The target is a glutaredoxin family protein from a Chloroflexota bacterium.

Target sequence: MSMKEVKIYSTPYCPWCKKTKKLLEDNGITYQDFDVAADRTAREEMISKAGQMAVPVIEIDGDFAIGYDEGWLTQKRGL

Starting binder sequence: SREVMRIFRLLREAIRIVRSNPPAERLIRRNRRRARRIARRIAKLKGISHRDYMRISSLMLRLITLLDSKQDELNAMN

Predicted starting complex, target first:
């Protein structure tokens, strides 16, 4: 089954973003990474869609997790 | 931890300074540089709880957003 696209909103200085990315990578999950410290458009989109000003924010199929949430990611991806 | 609390104080003080002053190139440049220094300290944190990190992340993004707003104000004046 083809995996759905995952978006992560992150910053370079975010250890929990690194942990999230490693979890995704270890499970062979492809994702798009948006640097919200440098990319104002991505930052504004994250705030608008997720209603939060904190990273990481993970989007799968229009659903959002705020912060590192291994349980949610596992459940959402069927892991 | 002592470093986590220092980062909280630095971010809140930076936010206060930027919010309290009129838009000016020096204000924005100085505080963008301050934000970068704080970001490097955040990157070196060890043992920070997820909850404390999310609070720091929120303050940092608030500071960056405020600086963008001040830049917009300055650009509109010129």
């Amino acid at each position: 089954m083809s995996m759905k696209e995952v978006k992560i909103y992150s910053t370079p200085y975010c250890p929990w973003c690194k942990k999230t990315k490693k979890l995704l990578e270890d499970n062979g999950i492809t994702y798009q990474d948006f640097d919200v410290a440098a990319d104002r458009t991505a930052r504004e989109e994250m705030i608008s869609k997720a209603g939060q000003m904190a990273v990481p924010v993970i989007e799968i199929d229009g659903d959002f997790a705020i912060g590192y949430d291994e349980g949610w990611l596992t459940q959402k991806r069927g892991l | 931890s002592r470093e986590v609390m220092r980062i909280f104080r630095l971010l809140r003080e930076a936010i206060r300074i930027v919010r309290s002053n009129p838009p000016a190139e020096r204000l924005i440049r100085r505080n963008r540089r301050r934000a970068r220094r704080i970001a490097r300290r955040i990157a070196k944190l060890k043992g920070i709880s997820h909850r404390d990190y999310m609070r720091i992340s929120s303050l940092m993004l608030r500071l960056i957003t405020l600086l963008d707003s001040k830049q917009d104000e300055l650009n509109a004046m010129n």

Every structure and outcome here comes from computational prediction, and none was measured in an experiment.

Problem: The starting binder is the first template, the design to beat. Its Ser57 lies against target Ala54 and hydrogen-bonds to the Val55 backbone, while its Leu61 contacts target Val36, Met53 and Ala54. What does p.Ser57Thr + p.Leu61Phe do?

Solution: The modelled interaction gets much weaker, and no reliable pose emerges. Both side chains grow, so crowding is plausible, but neither mutation can be blamed alone.

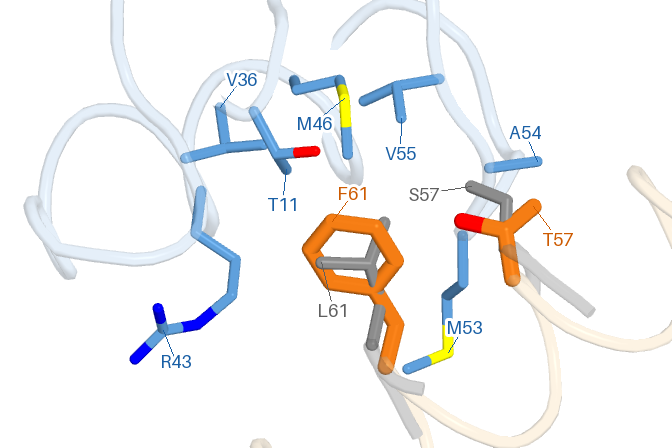
Binder p.Ser57Thr + p.Leu61Phe near target Val36, Met53, Ala54 and Val55, with old side chains gray, new ones orange and target residues blue. Only one of the repeated predictions is pictured each time, with dashes for its possible hydrogen bonds; the text counts only contacts that most of the models share.

Problem: How does p.Ser57Leu fare alone, replacing the serine bonded to target Val55?

Solution: It is predicted to weaken binding, and its placement is uncertain. A site so close to the target backbone probably suits a small polar residue.

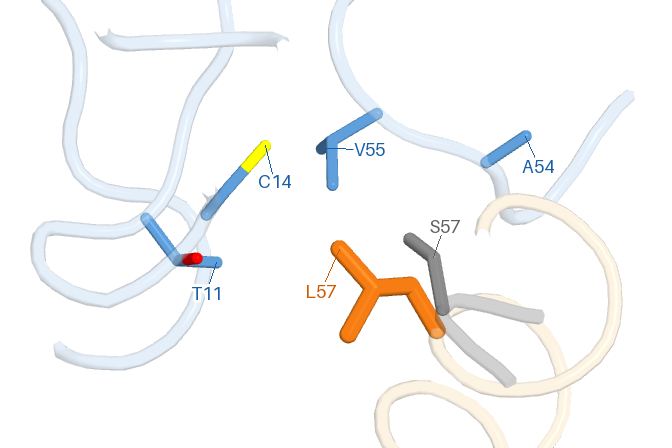
Binder p.Ser57Leu near target Thr11, Cys14, Ala54 and Val55.

Problem: Binder Ser57 and Leu61 both rest on target Ala54. What follows from p.Ser57Arg + p.Leu61Ile?

Solution: This variant comes out far behind in the prediction, without a dependable pose. Arginine may be too long, or isoleucine's branching may fit poorly.

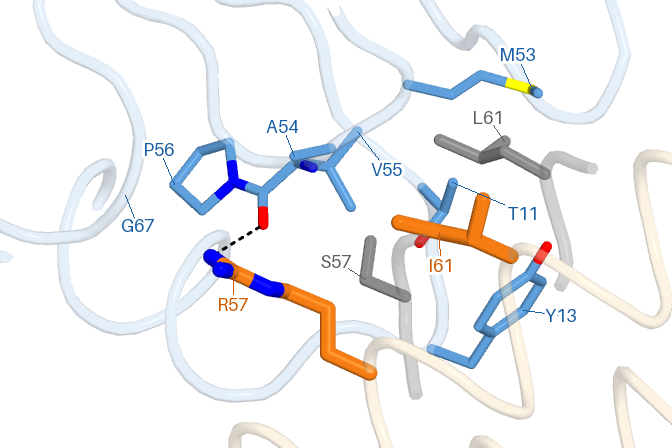
Binder p.Ser57Arg + p.Leu61Ile near target Tyr13, Met53, Ala54 and Val55.

Problem: Binder Ser58 only grazes target Met53 and Ala54. What is the effect of p.Ser58Tyr?

Solution: The variant is predicted to bind more tightly and becomes the template. Tyr58 settles against target Met53, perhaps covering nonpolar surface that serine leaves exposed.

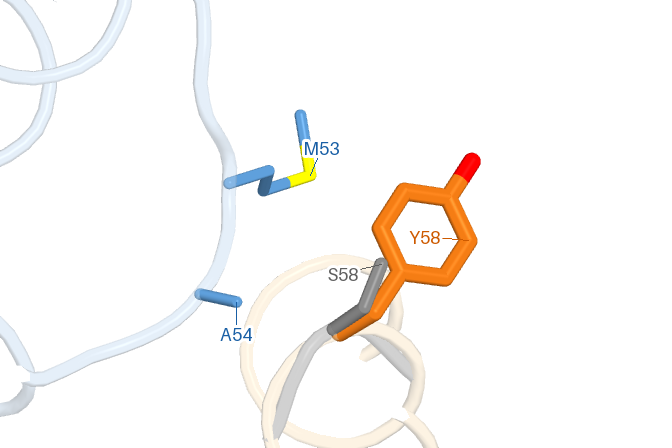
Binder p.Ser58Tyr beside target Met53 and Ala54.

Problem: Binder Leu61 sits among target Val36, Met53 and Ala54. What happens with p.Leu61Lys?

Solution: The mutation is predicted to be strongly deleterious, and the binder cannot be placed confidently. Burying a charge in this nonpolar patch is probably costly.

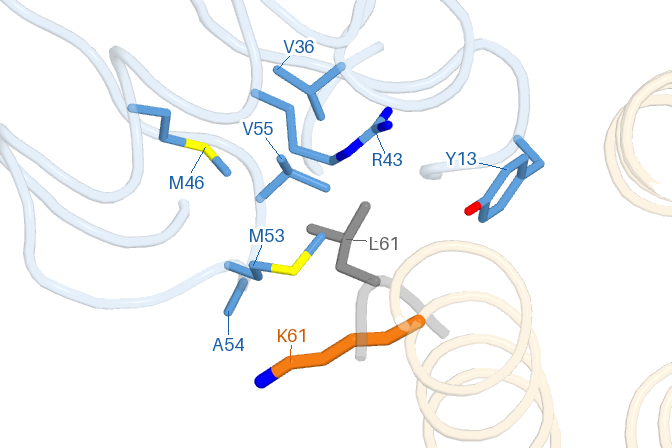
Binder p.Leu61Lys near target Val36, Arg43, Met53 and Ala54.

Problem: Binder loop residue Ile48 brushes target Trp16, and binder Tyr58 leans on target Met53. How does p.Ile48Met + p.Tyr58Met compare?

Solution: The pair is predicted to be neutral, so the template stays. Met48 only skims target Trp16, as Met58 does target Met53 and Ala54, suggesting that close packing at 58 is not essential.

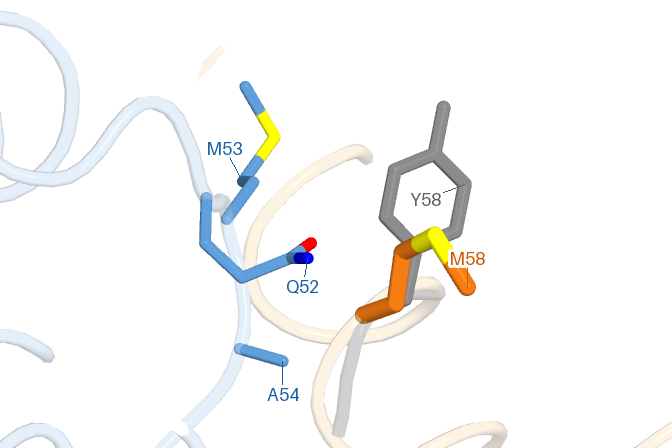
Binder p.Tyr58Met near target Gln52, Met53 and Ala54.

Problem: In the template's third helix, Thr65 lightly touches target Arg43 and Met53, and Ser69 has no lasting contact. What does p.Thr65Ser + p.Ser69Glu do?

Solution: The modelled interaction gets stronger, and both mutations are kept. Ser65 hydrogen-bonds to target Arg43, while Glu69 finds no steady partner. The new bond may help, as may extra negative charge near the target's arginines, but their contributions cannot be separated.

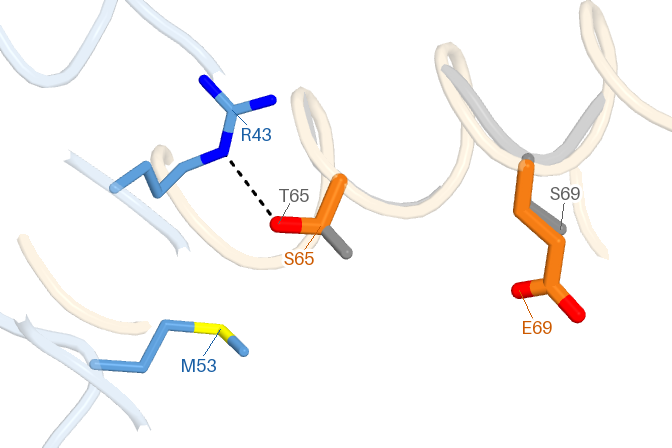
Binder p.Thr65Ser + p.Ser69Glu with target Arg43 and Met53.

Problem: With binder Ile48 just reaching target Trp16 and binder Tyr58 against target Met53, how does p.Ile48Val + p.Tyr58Phe fare?

Solution: It is predicted to bind more weakly. Both new residues keep those contacts, but binder Met54 loses target Ile66. Either the shorter loop side chain or the missing hydroxyl could shift the fit.

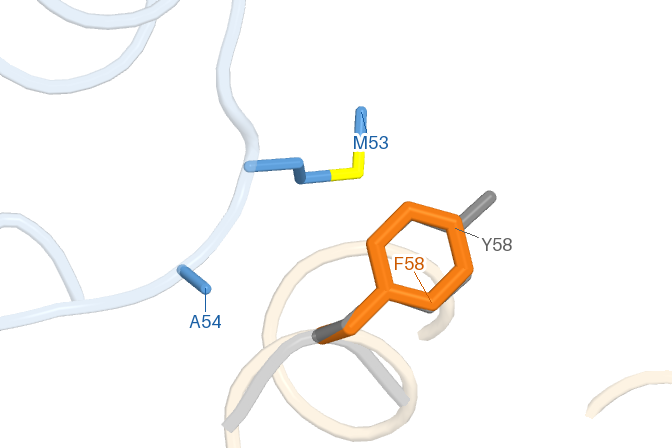
Binder p.Tyr58Phe beside target Met53 and Ala54.

Problem: Binder His50 contacts target Trp16, Gly67 and Tyr68, hydrogen-bonding to the Tyr68 backbone, and binder Met60 meets target Tyr13. What comes of p.His50Met + p.Met60Val?

Solution: Predicted binding is about the same, and the template stands. Met50 keeps the packing without the bond, while binder Val60 and Ala39 lose touch with target Tyr13. New hydrogen bonds may compensate, joining the binder's Ile48 backbone to target Trp16 and binder Tyr53 to target Thr11.

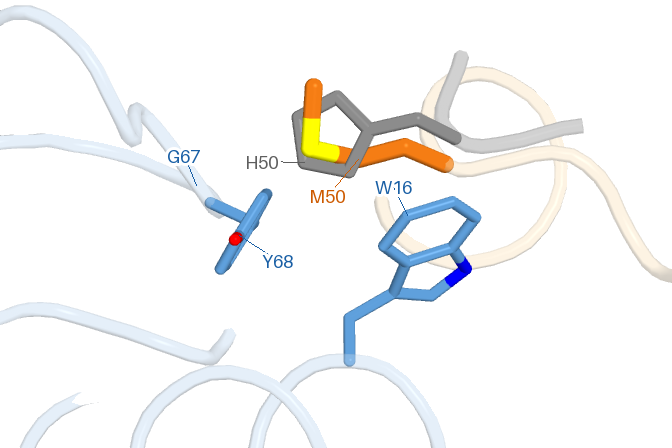
Binder p.His50Met near target Trp16, Gly67 and Tyr68.

Problem: Ile42, in the binder's second helix, rests against target Tyr13. What does p.Ile42Ala change?

Solution: It comes out ahead in the prediction and joins the template. Ala42 has no steady contact, and binder Arg40 now meets target Tyr13. Binder Met60 leaves that ring, and binder Ser57 leaves target Ala54. The helices may settle differently, though these contacts do not clearly explain the gain.

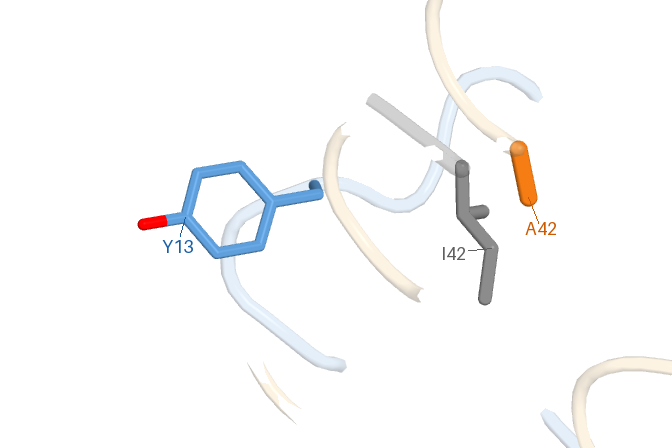
Binder p.Ile42Ala beside target Tyr13.

Problem: Binder Ala43 also lies against target Tyr13. What about p.Ala43Leu?

Solution: The modelled interaction gets weaker. Yet Leu43 reaches target Pro15 as well as Tyr13, binder Tyr53 bonds to the target's Tyr13 backbone, and binder Ser57 regains target Ala54. Added contacts do not explain a loss; the bulk may strain this particular template.

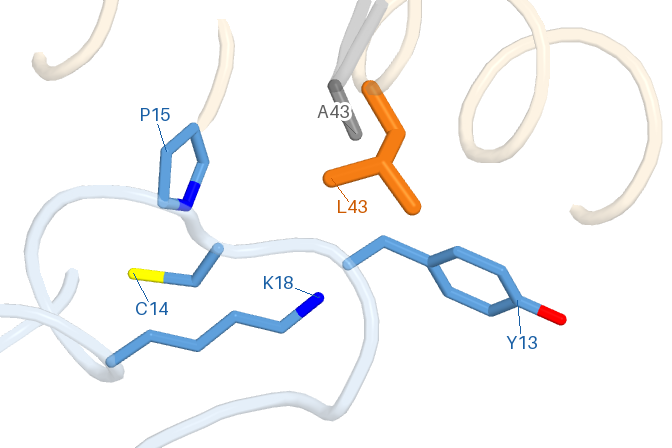
Binder p.Ala43Leu near target Tyr13, Cys14, Pro15 and Lys18.

Problem: Binder Lys46 sits in a loop without a regular target partner. What does the charge reversal p.Lys46Glu do?

Solution: It is predicted to be neutral and is not kept. Glu46 also lacks a partner, so charge here probably matters little.

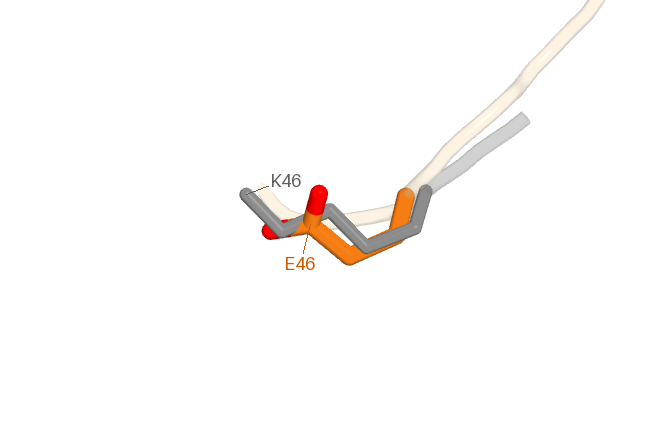
Binder p.Lys46Glu, with no target residue close enough to draw.

Problem: Binder His50 contacts target Trp16, Gly67 and Tyr68, and bonds to the last one's backbone. How does p.His50Phe fare?

Solution: This mutation is predicted to weaken binding. Phe50 retains target Trp16 and Gly67 but loses Tyr68, and binder Met54 loses target Ile66. Since the Met50 variant tolerates losing the bond, poorer packing is the likelier cause.

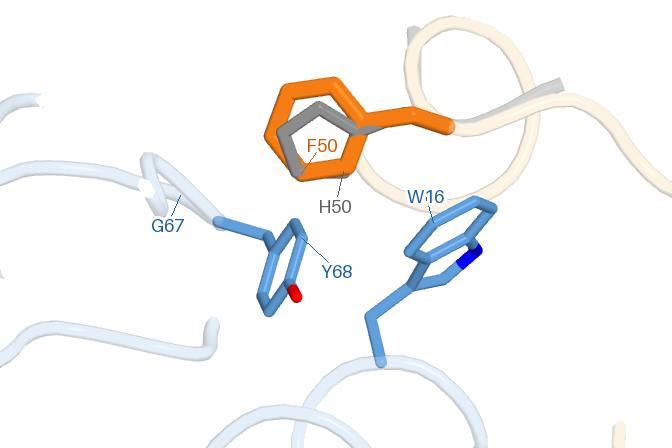
Binder p.His50Phe near target Trp16, Gly67 and Tyr68.

Problem: Binder Ile48 makes glancing contact with target Trp16. What does p.Ile48Val do alone?

Solution: The prediction is essentially level, and Ile48 stays. Valine makes the same faint contact, which points toward p.Tyr58Phe as the cause of the earlier paired loss, although the template has since changed.

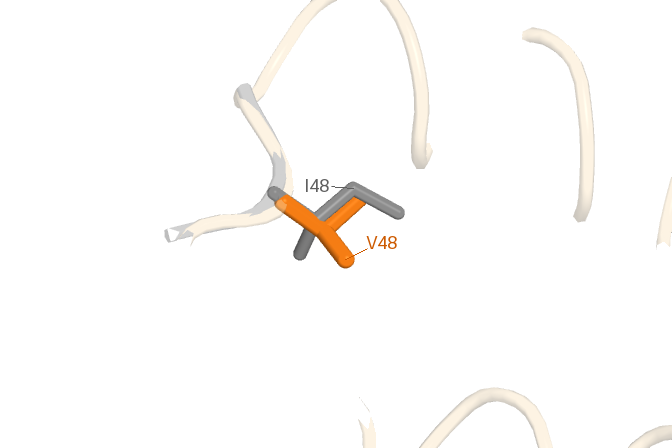
Binder p.Ile48Val, with no target residue near enough to show.

Problem: What happens when p.Leu61Gln replaces the leucine contacting target Val36, Met53 and Ala54?

Solution: The variant is predicted to bind far more weakly. Gln61 keeps only target Met53, and binder Ser65 loses its bond to target Arg43, although binder Ser57 and Ile64 gain contacts with target Ala54 and Arg43, respectively. Even an uncharged polar group seems ill suited to this patch.

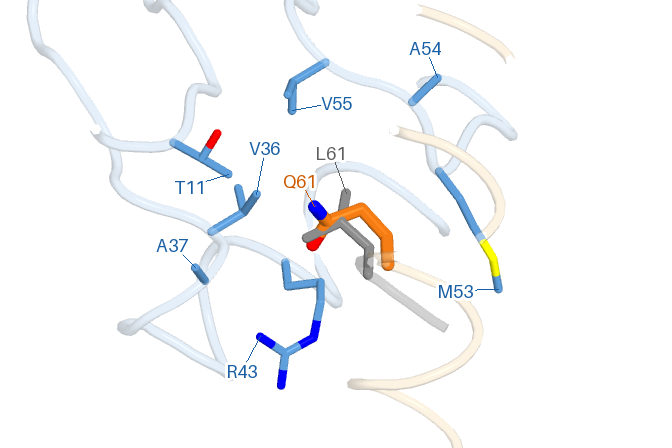
Binder p.Leu61Gln near target Val36, Arg43, Met53 and Ala54.

Problem: Binder Ala42 has no stable contact, while binder Tyr53 covers target Cys14, Pro15 and Trp16. What results from p.Ala42Ile + p.Tyr53Asn?

Solution: The pair is predicted to strengthen binding and is carried forward. Restored Ile42 displaces binder Arg40 as a partner of target Tyr13. Asn53 touches target Trp16 and hydrogen-bonds to the backbones of target Trp16 and Val55. The backbones of binder Ile48 and Ser49 also bond to that tryptophan, and Ile48 meets target Pro15. The compact amide may let the loop approach, but no variant isolates it.

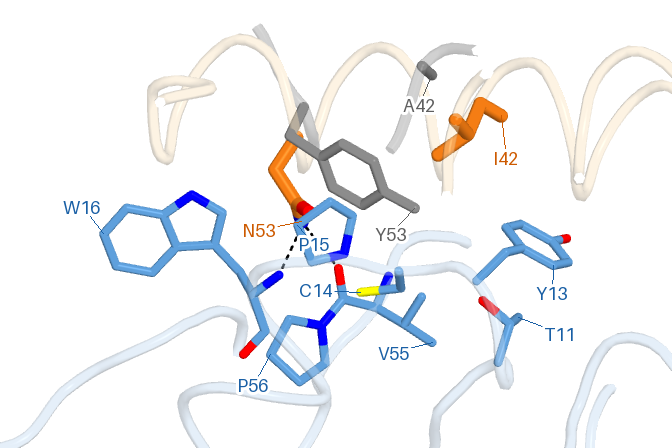
Binder p.Ala42Ile + p.Tyr53Asn near target Tyr13, Pro15, Trp16 and Val55.

Problem: Binder Ala43 contacts target Tyr13, and binder Arg62 scarcely reaches target Met53. How does p.Ala43Leu + p.Arg62Tyr compare?

Solution: The modelled interaction hardly changes, so neither is adopted. Leu43 stays on target Tyr13, and Tyr62 rests on target Met53. Their effects may cancel, or this template may accommodate leucine better.

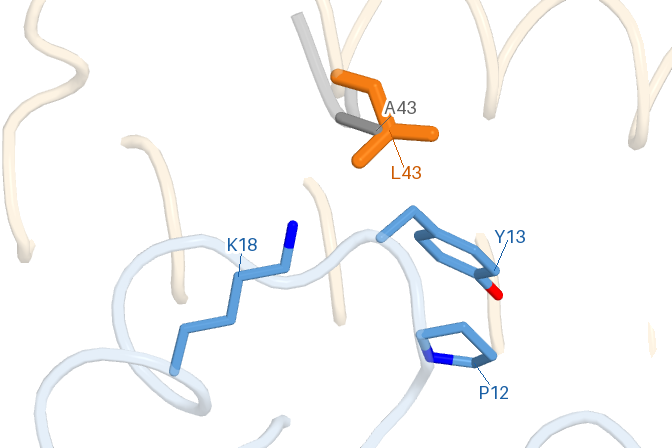
Binder p.Ala43Leu near target Pro12, Tyr13 and Lys18.

Problem: Binder Ser49 bonds through its backbone to target Trp16, and binder Leu61 contacts target Val36 and Met53. What does p.Ser49Glu + p.Leu61Lys do?

Solution: It falls far behind in the prediction, with no trustworthy pose. Lys61 probably suffices to explain this, given its effect alone, leaving the role of Glu49 unknown.

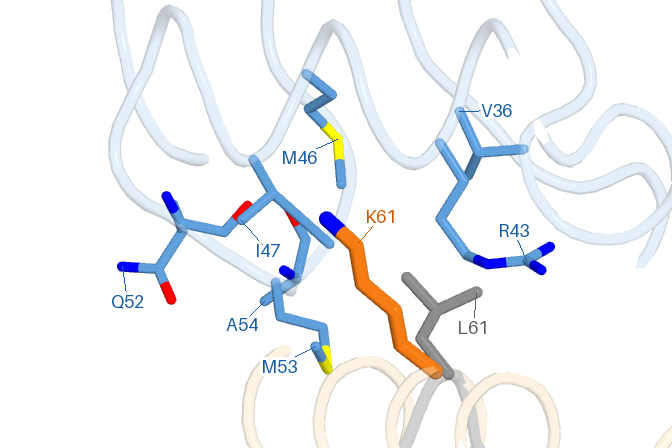
Binder p.Leu61Lys, laid onto the template's pose, near target Val36, Arg43 and Met53.

The best design carries p.Tyr53Asn + p.Ser58Tyr + p.Thr65Ser + p.Ser69Glu, with position 42 back at isoleucine. It has a confidently modelled interface and is predicted to bind far more tightly than the starting binder.

Final binder sequence: SREVMRIFRLLREAIRIVRSNPPAERLIRRNRRRARRIARRIAKLKGISHRDNMRISYLMLRLISLLDEKQDELNAMN

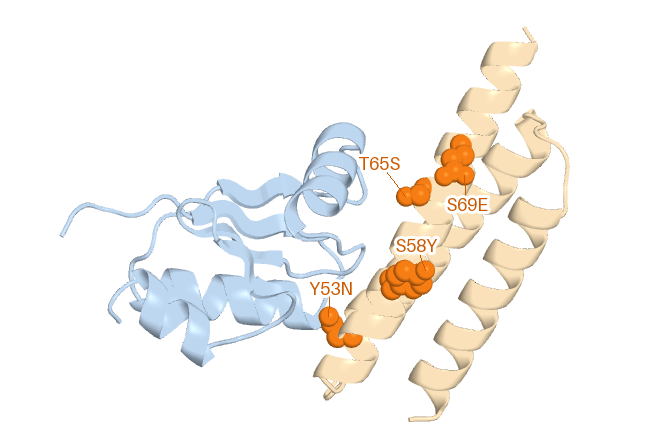
The final complex, with the target pale blue, the binder pale orange and side chains that differ from the start as orange spheres.

The predictions favor a binder with leucine at 61 against target Val36 and Met53, and compact polar residues facing the target backbone: Ser57 at target Val55, and Asn53 at target Trp16 and Val55. Binder His50 and Met54 cover the stretch around target Gly67, and binder Tyr58 lies on target Met53. Nonpolar binder residues 39, 42, 43 and 60 surround target Tyr13, while the loop backbone at 48 and 49 engages target Trp16. Target Arg40 and Arg43 are met by a hydroxyl and acids, from binder Ser65, Asp68 and Asp72.

The predictions disfavor charged or polar residues at binder position 61, larger side chains at 57, and phenylalanine at 50 and probably 58. Leucine at 43 brings no predicted advantage and can be deleterious.